Redesigning a small binder against a STAS domain-containing protein from Catenovulum

The residue that stands out at this site is a lysine on one of the target's helices, which two acidic side chains of the starting binder hold at once. The target is a STAS domain-containing protein from Catenovulum, and the binder is a 90-residue minibinder.

Target sequence: MTQYTRYQLEKIANITKAEEILNDFRELKVLGQNVKLDASQVERIDTSVLQLIVSLKKSLKEQELELEIENANQVVTNAACICGLNKVLSIN

Starting binder sequence: SKLKKKAEKFIELLEKKLKEHKIDKYVKIKLEKEDDYYIVHIYISDEESDDFDEEKFKVGNHSVVIIDFDDELIELFVKSSLKFVKKVLQ

Predicted complex (target, then binder):
């Protein structure tokens, strides 16, 4: 029986929201469940947020938990590819 | 502080890579302290400039939030930042 918690990335997921996202991700690490990040609403994202996602994924993996990015759009995919994080995040 | 040392390590490694690729003159790096993390600002220009002027670095910028990353993540993010800079400058 696999349990997940879902986190909604908002339209603006860049450095201006990094503190809020960091605090939210710290709570997800403590919760100790698999995480699904919903990227469907993302209109702007930068490397700071992508790197926070990578850090969360690694922390969850150390707990034998998984992070999955759902509904990645072209904005997210392009940003991840430009900074070479697409493979570690398992998105194309 | 421990976080400051991690941020300085990130900057040191990145500057070394930028110099190896001969693109350091297109990049300005600034460190900003927050309450419990640091931000490394990476400003990129499409022309060489001896003077830093943030308005001249309009081609792109890139920020890295430094938290308690282990060395493996620091190395990954240095490579990621280098790739971003090279992509913007191509």
């Amino acid at each position: 029986m696999t349990q997940y918690t879902r986190y909604q990335l908002e339209k603006i997921a860049n450095i201006t929201k990094a503190e809020e996202i960091l605090n939210d991700f710290r709570e997800l690490k403590v919760l100790g469940q698999n995480v699904k990040l919903d990227a469907s609403q993302v209109e702007r994202i930068d490397t700071s947020v992508l790197q926070l996602i990578v850090s969360l994924k690694k922390s969850l993996k150390e707990q034998e938990l998984e992070l999955e990015i759902e509904n990645a759009n072209q904005v997210v995919t392009n940003a991840a590819c430009i900074c070479g994080l697409n493979k570690v995040l398992s998105i194309n | 502080s421990k976080l400051k040392k991690k941020a300085e390590k990130f900057i040191e490694l990145l500057e070394k890579k930028l110099k190896e690729h001969k693109i350091d003159k297109y990049v300005k790096i600034k460190l900003e302290k927050e309450d419990d993390y640091y931000i490394v600002h990476i400003y990129i220009s499409d022309e060489e400039s001896d003077d830093f002027d943030e308005e001249k670095f309009k081609v792109g910028n890139h920020s890295v939030v430094i938290i308690d990353f282990d060395d493996e993540l620091i190395e990954l993010f240095v490579k990621s930042s280098l790739k971003f800079v090279k992509k913007v400058l191509q």

That lysine is target K58, and binder D70 and E72 both form salt bridges with it. Around it the surface is mostly greasy or small: target L22, L52, V54, S55, I82 and L85, with Q51 and T47 adding polar groups. The binder covers it with a strand (H62, S63, V64), a few loop residues (D36, Y37, I67, F69) and a long helix running from E72 to K87. The structures and the binding effects described here are all computed, not measured, so whether any of these designs really binds is unknown. Each mutant is compared with the baseline, the best design so far.

The first mutant carries L73M+L76R, both on the binder's helix. If L73M+L76R is introduced into the binder, binding to the target is predicted to weaken. In the baseline, L73 lies against target S55 and K58, and L76 against L85. M73 keeps its contacts and adds V54, while R76 still reaches L85 and adds V88, but F69 loses S55. A likely reason is that a charged arginine suits greasy L85 poorly. The baseline stays.

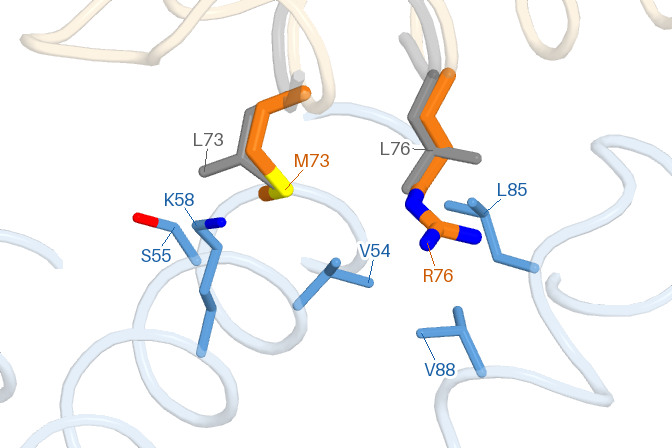
Close-up of L73M+L76R, with the old side chains in gray, the new ones in orange and target residues V54, S55, K58, L85 and V88 in blue. Dashes in these pictures mark polar contacts in a single prediction; the text follows the consensus of the predictions, so the two can differ.

The next mutant pairs Y37F, in a loop, with K83D, near the far end of the helix. The Y37F+K83D variant's engagement with the target likely fades. F37 still covers target E19 and L22, just as Y37 does. K83 rests against target G84, whereas D83 only grazes G84 and I82. Aspartate is much shorter than lysine, which probably explains the thinner contact. The baseline is unchanged.

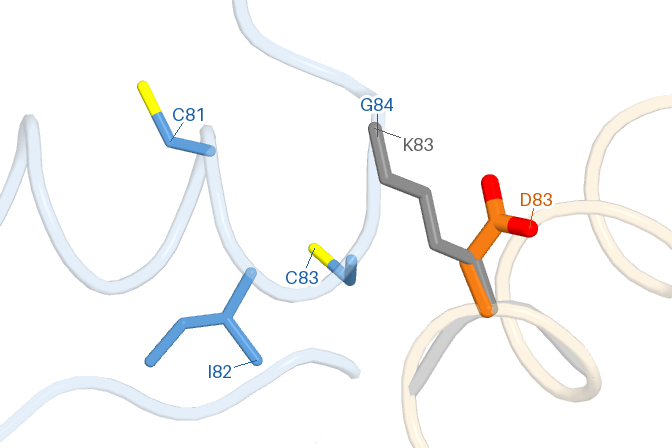
Close-up of K83D beside target residues C81, I82, C83 and G84.

D36E+F77W lengthens a loop acid and enlarges an aromatic residue on the helix. Binding affinity following D36E+F77W turns out much lower in the predictions. E36 keeps the salt bridge that D36 makes with target R26. W77 holds on to Q51 and V54, as F77 does, and also reaches L85. V65 gains a backbone hydrogen bond to Q51, yet F69 loses S55 and S80 loses L85. The bulkier tryptophan may be crowding its neighbours. The mutant is dropped.

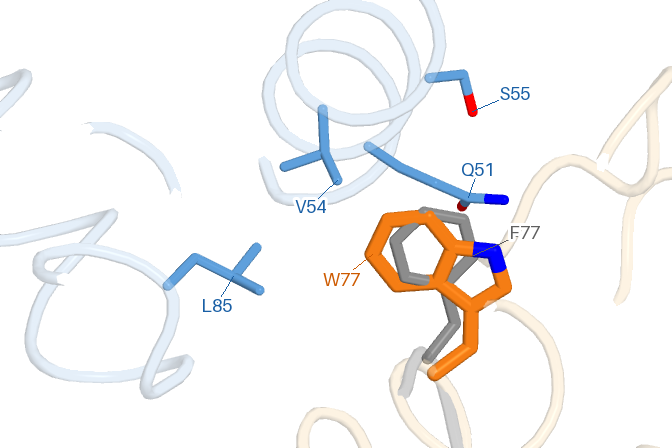
Close-up of F77W with target residues Q51, V54, S55 and L85.

F69I+F77E replaces two aromatic residues, one in a loop and one on the helix. For the F69I+F77E variant, binding to the target probably deteriorates badly. In the baseline, F69 sits against target S55 and F77 against Q51 and V54. The modelled complex doesn't settle into a reliable arrangement, so there are no new contacts to read. A charged glutamate in place of F77, next to V54, is a plausible culprit, though the pairing leaves that open. The baseline stands.

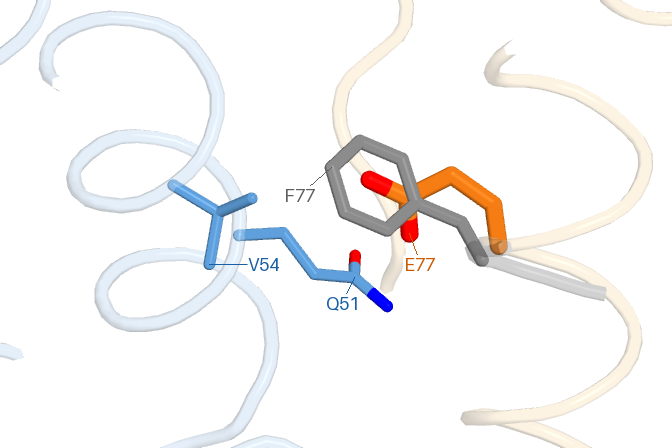
Close-up of F77E, with the variant laid onto the earlier design's pose, near target residues Q51 and V54.

D36R+I67Q changes two loop residues. If D36R+I67Q is introduced into the binder, binding to the target is predicted to stay about the same. D36 forms a salt bridge with target R26, and R36 instead puts like charge beside it. I67 covers L22, and Q67 still does while adding a hydrogen bond to S55. F69 loses its own contact with S55. The new hydrogen bond may offset the lost charge pairing. With no gain, the baseline is kept.

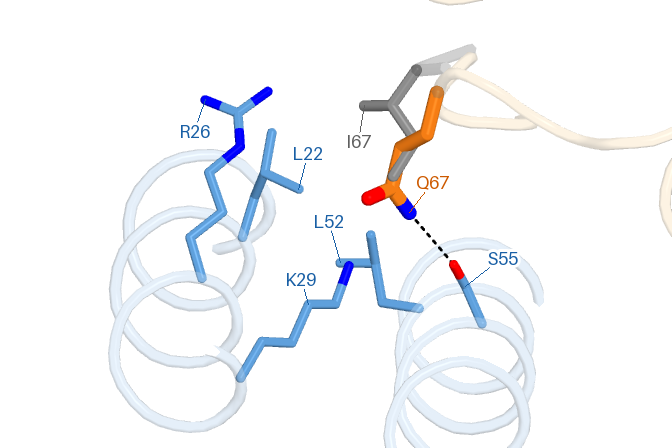
Close-up of I67Q with target residues L22, R26, K29, L52 and S55.

D36N+K83E touches the same loop acid and the same helix lysine seen earlier. The D36N+K83E variant's engagement with the target likely fades by a wide margin. N36 only brushes target E19 and no longer pairs with R26. E83 makes just glancing contact with C81, I82 and G84, where K83 rests firmly on G84. E72 also lets go of K58. Asparagine has no charge with which to hold R26, which may be part of the loss. The baseline carries on.

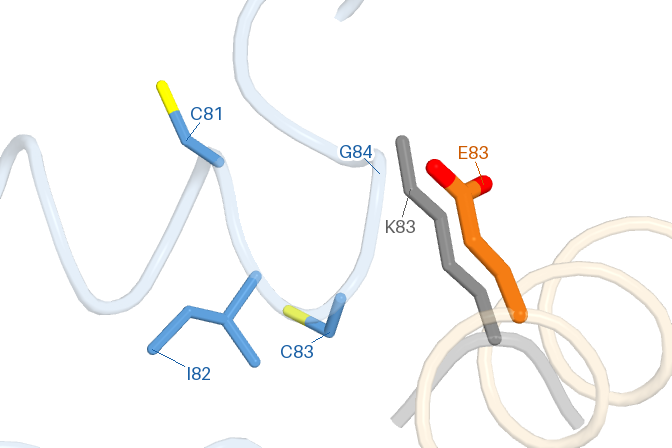
Close-up of K83E beside target residues C81, I82, C83 and G84.

S80F+K87Y puts two aromatic side chains on the helix. Binding affinity following S80F+K87Y turns out much lower by prediction. In the baseline, the S80 side chain hydrogen-bonds to the backbone of target C83 and touches L85, while K87 lies against I82. The mutant has no dependable modelled placement, so its contacts can't be compared. Phenylalanine can't make the hydrogen bond that serine does, which is a reasonable suspicion rather than a proof. The mutant is set aside.

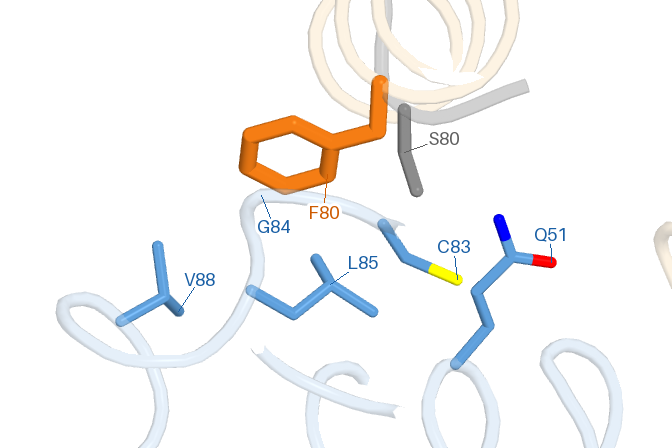
Close-up of S80F with target residues Q51, C83, G84, L85 and V88.

H62A+S63N alters two neighbours on the binder's strand. For the H62A+S63N variant, binding to the target probably improves. H62 both touches and hydrogen-bonds target T47; A62 keeps the touch but not the bond. N63 keeps what S63 has, contact with I15 and a backbone-to-backbone hydrogen bond with S48, and its backbone adds a hydrogen bond to T47. That new bond may more than repay the one lost at position 62. This mutant becomes the new baseline.

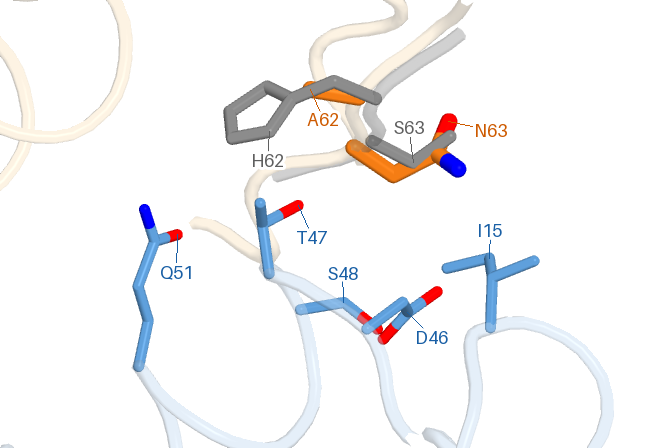
Close-up of H62A+S63N with target residues I15, D46, T47, S48 and Q51.

L76F+F77T, built on that new baseline, changes adjacent helix residues. If L76F+F77T is introduced into the binder, binding to the target is predicted to weaken severely. L76 covers target L85, and F77 covers Q51 and V54. The model finds no trustworthy arrangement for the mutant. Threonine is far smaller than phenylalanine and would probably leave Q51 and V54 less well covered. The baseline is retained.

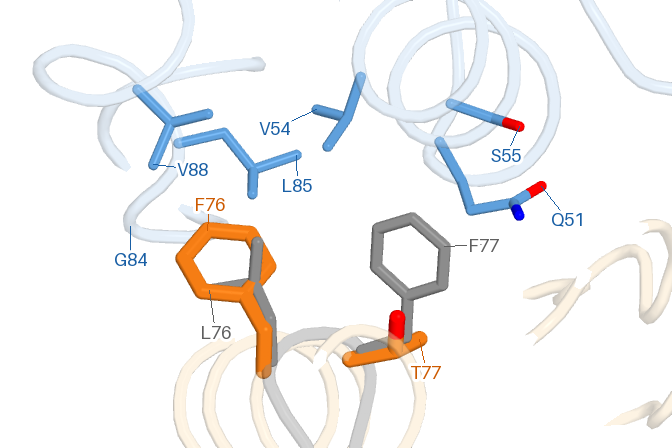
Close-up of L76F+F77T with target residues Q51, V54, S55, G84, L85 and V88.

Y37F+S80N brings back the loop change at 37 and pairs it with a polar swap on the helix. The Y37F+S80N variant's engagement with the target likely fades sharply. Y37 lies against target E19 and L22, while S80 bonds to the backbone of C83 and touches L85. Again the modelled pose is unreliable. Asparagine can also hydrogen-bond, so its larger size may be the trouble. The baseline holds.

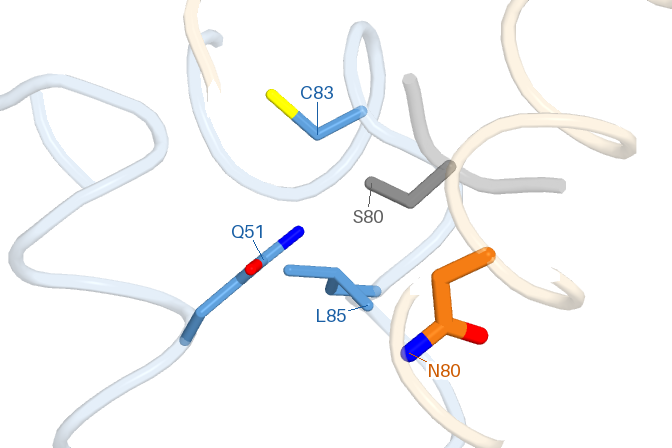
Close-up of S80N with target residues Q51, C83 and L85.

V65L+I67M swaps greasy residues for longer greasy ones, on the strand and in the loop after it. Binding affinity following V65L+I67M turns out essentially unchanged in the predictions. V65 covers target L52, and L65 adds A18; I67 covers L22, and M67 adds L52. The contacts don't show why this extra reach brings no benefit. The baseline remains.

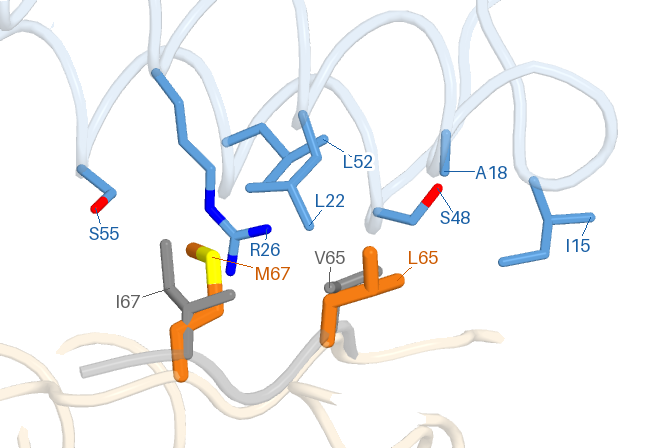
Close-up of V65L+I67M with target residues I15, A18, L22, R26, S48, L52 and S55.

V59A+F69Y trims a strand residue and adds a hydroxyl to a loop aromatic. For the V59A+F69Y variant, binding to the target probably improves. Neither V59 nor A59 has a steady target contact. F69 only skims target S55 in this baseline, whereas Y69 settles against it. Tyrosine's polar hydroxyl may suit a serine better than a bare ring does, although V59A could also contribute. This mutant becomes the baseline.

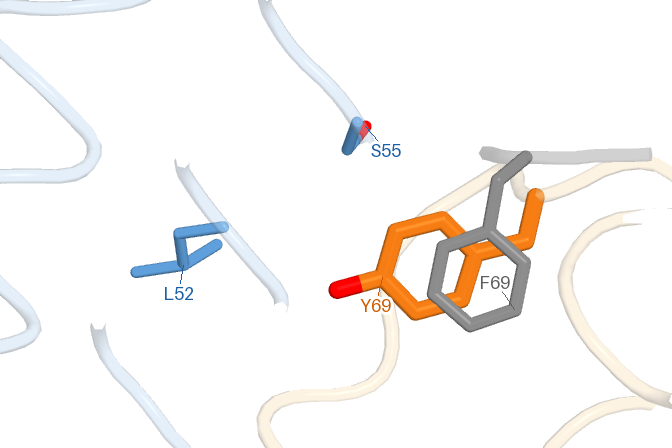
Close-up of F69Y with target residues L52 and S55.

E72L+L73F changes two neighbours at the start of the helix. If E72L+L73F is introduced into the binder, binding to the target is predicted to weaken greatly. E72 forms a salt bridge with target K58, and L73 lies against S55 and K58. No reliable pose emerges for the mutant. Leucine has no charge to offer K58, a likely part of the loss.

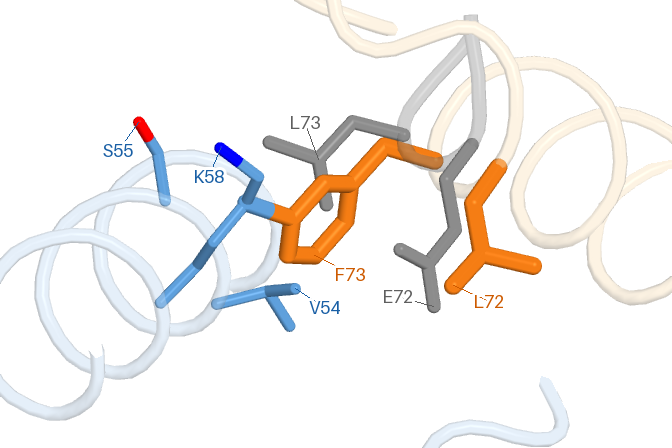
Close-up of E72L+L73F with target residues V54, S55 and K58.

A62D+Y69F puts an acid on the strand and removes the hydroxyl at 69. The A62D+Y69F variant's engagement with the target likely fades. D62 merely grazes target T47, where A62 sits against it, and F69 slips back to a light touch on S55. S80 also loses a hydrogen bond to Q51 that it makes in the current baseline. Losing the tyrosine's polar group may loosen the hold on S55. The baseline is kept.

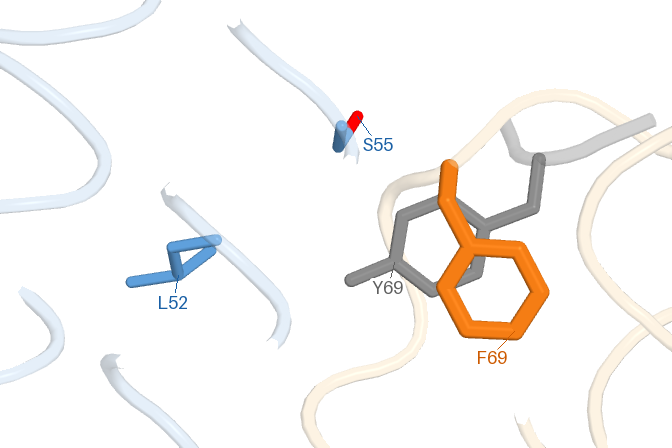
Close-up of Y69F with target residues L52 and S55.

D70Y+S80M replaces a loop acid and the helix serine. Binding affinity following D70Y+S80M turns out far lower by prediction. D70 pairs with target K58 despite lying near like-charged E62; Y70 has no steady contact. M80 touches Q51 but loses the hydrogen bonds to Q51 and the backbone of C83. The whole pose shifts, and Y69 and L73 both leave S55. Neither new side chain can replace the charge or the hydrogen bonding lost, which probably matters. The baseline stays.

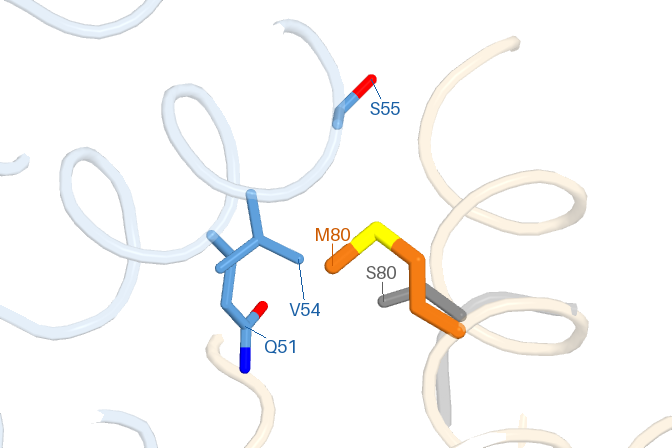
Close-up of S80M, with the old binder laid onto the new pose, near target residues Q51, V54 and S55.

A62P+K83R changes the strand and the far part of the helix. For the A62P+K83R variant, binding to the target probably deteriorates. P62 still touches target T47. K83 bonds to the backbone of C81 and rests on G84; R83 bonds to the backbone of both C81 and I82 and covers I82, C83 and G84. S80, however, loses its bond to Q51. On contacts alone the arginine looks richer, so they don't really explain the result. The baseline is unchanged.

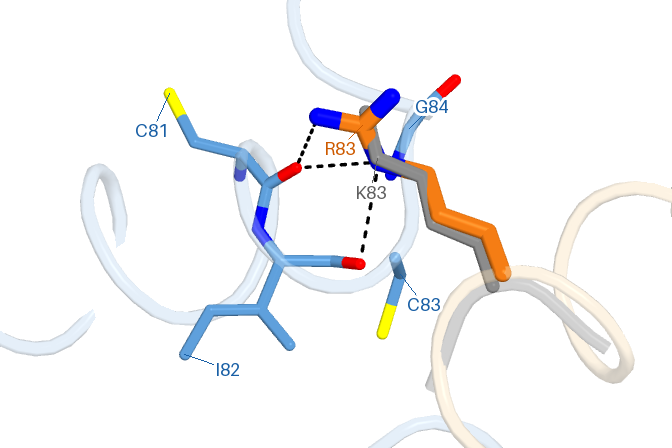
Close-up of K83R with target residues C81, I82, C83 and G84.

V65N+F77Y adds polar groups to the strand and the helix. If V65N+F77Y is introduced into the binder, binding to the target is predicted to weaken drastically. Y77 keeps target Q51 and V54 and adds a hydrogen bond to the backbone of Q51. N65 gives up L52 for Q51, and the pose shifts: A62 leaves T47, and N63 trades I15 and its backbone bond for simple contact with T47, while V64 picks up I15 and a backbone bond to T47. Polar asparagine is probably a poor partner for greasy L52. The baseline survives.

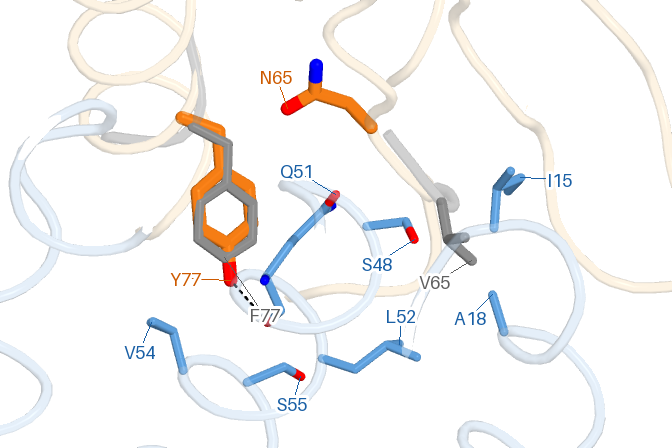
Close-up of V65N+F77Y with target residues I15, A18, S48, Q51, L52, V54 and S55.

The best design overall is therefore the one carrying V59A+H62A+S63N+F69Y, which is predicted to bind far better than the starting binder.

Final binder sequence: SKLKKKAEKFIELLEKKLKEHKIDKYVKIKLEKEDDYYIVHIYISDEESDDFDEEKFKAGNANVVIIDYDDELIELFVKSSLKFVKKVLQ

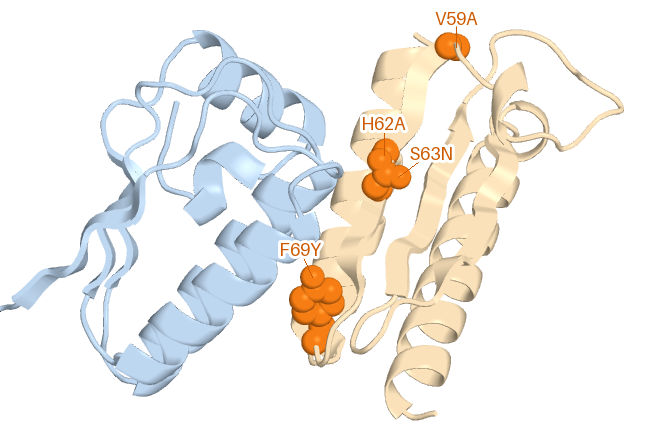
The whole final complex, with the target in pale blue, the binder in pale orange and the side chains that differ from the start as orange spheres.

What the predictions favor is a binder that matches each patch of the target in kind. Facing Q51 and V54, they favor phenylalanine at 77: tryptophan, tyrosine, threonine and glutamate all appear in mutants that fare far worse, though always beside a second mutation. Position 80 favors a small serine that bonds to the backbone of C83; phenylalanine, asparagine and methionine all come with large losses. Leucines at 73 and 76 suit S55, K58 and L85, and no replacement tried there helps. K58 seems to want acids at 70 and 72, and the end of the helix favors lysine at 83, where the two acids lose contact and even arginine brings no gain.

On the strand, alanine at 62 and asparagine at 63 suit T47, I15 and S48, with aspartate and proline at 62 both appearing in weaker mutants. Position 65 should stay greasy against L52, and tyrosine at 69 looks best against S55. The loop is more forgiving: 67 accepts isoleucine, methionine or glutamine, and the acid at 36, though it pairs with R26, may not be essential. Above all, avoid charge or excess bulk along the helix where it meets the greasy surface. Because the mutations came in pairs, these remain leanings about single positions, not settled rules.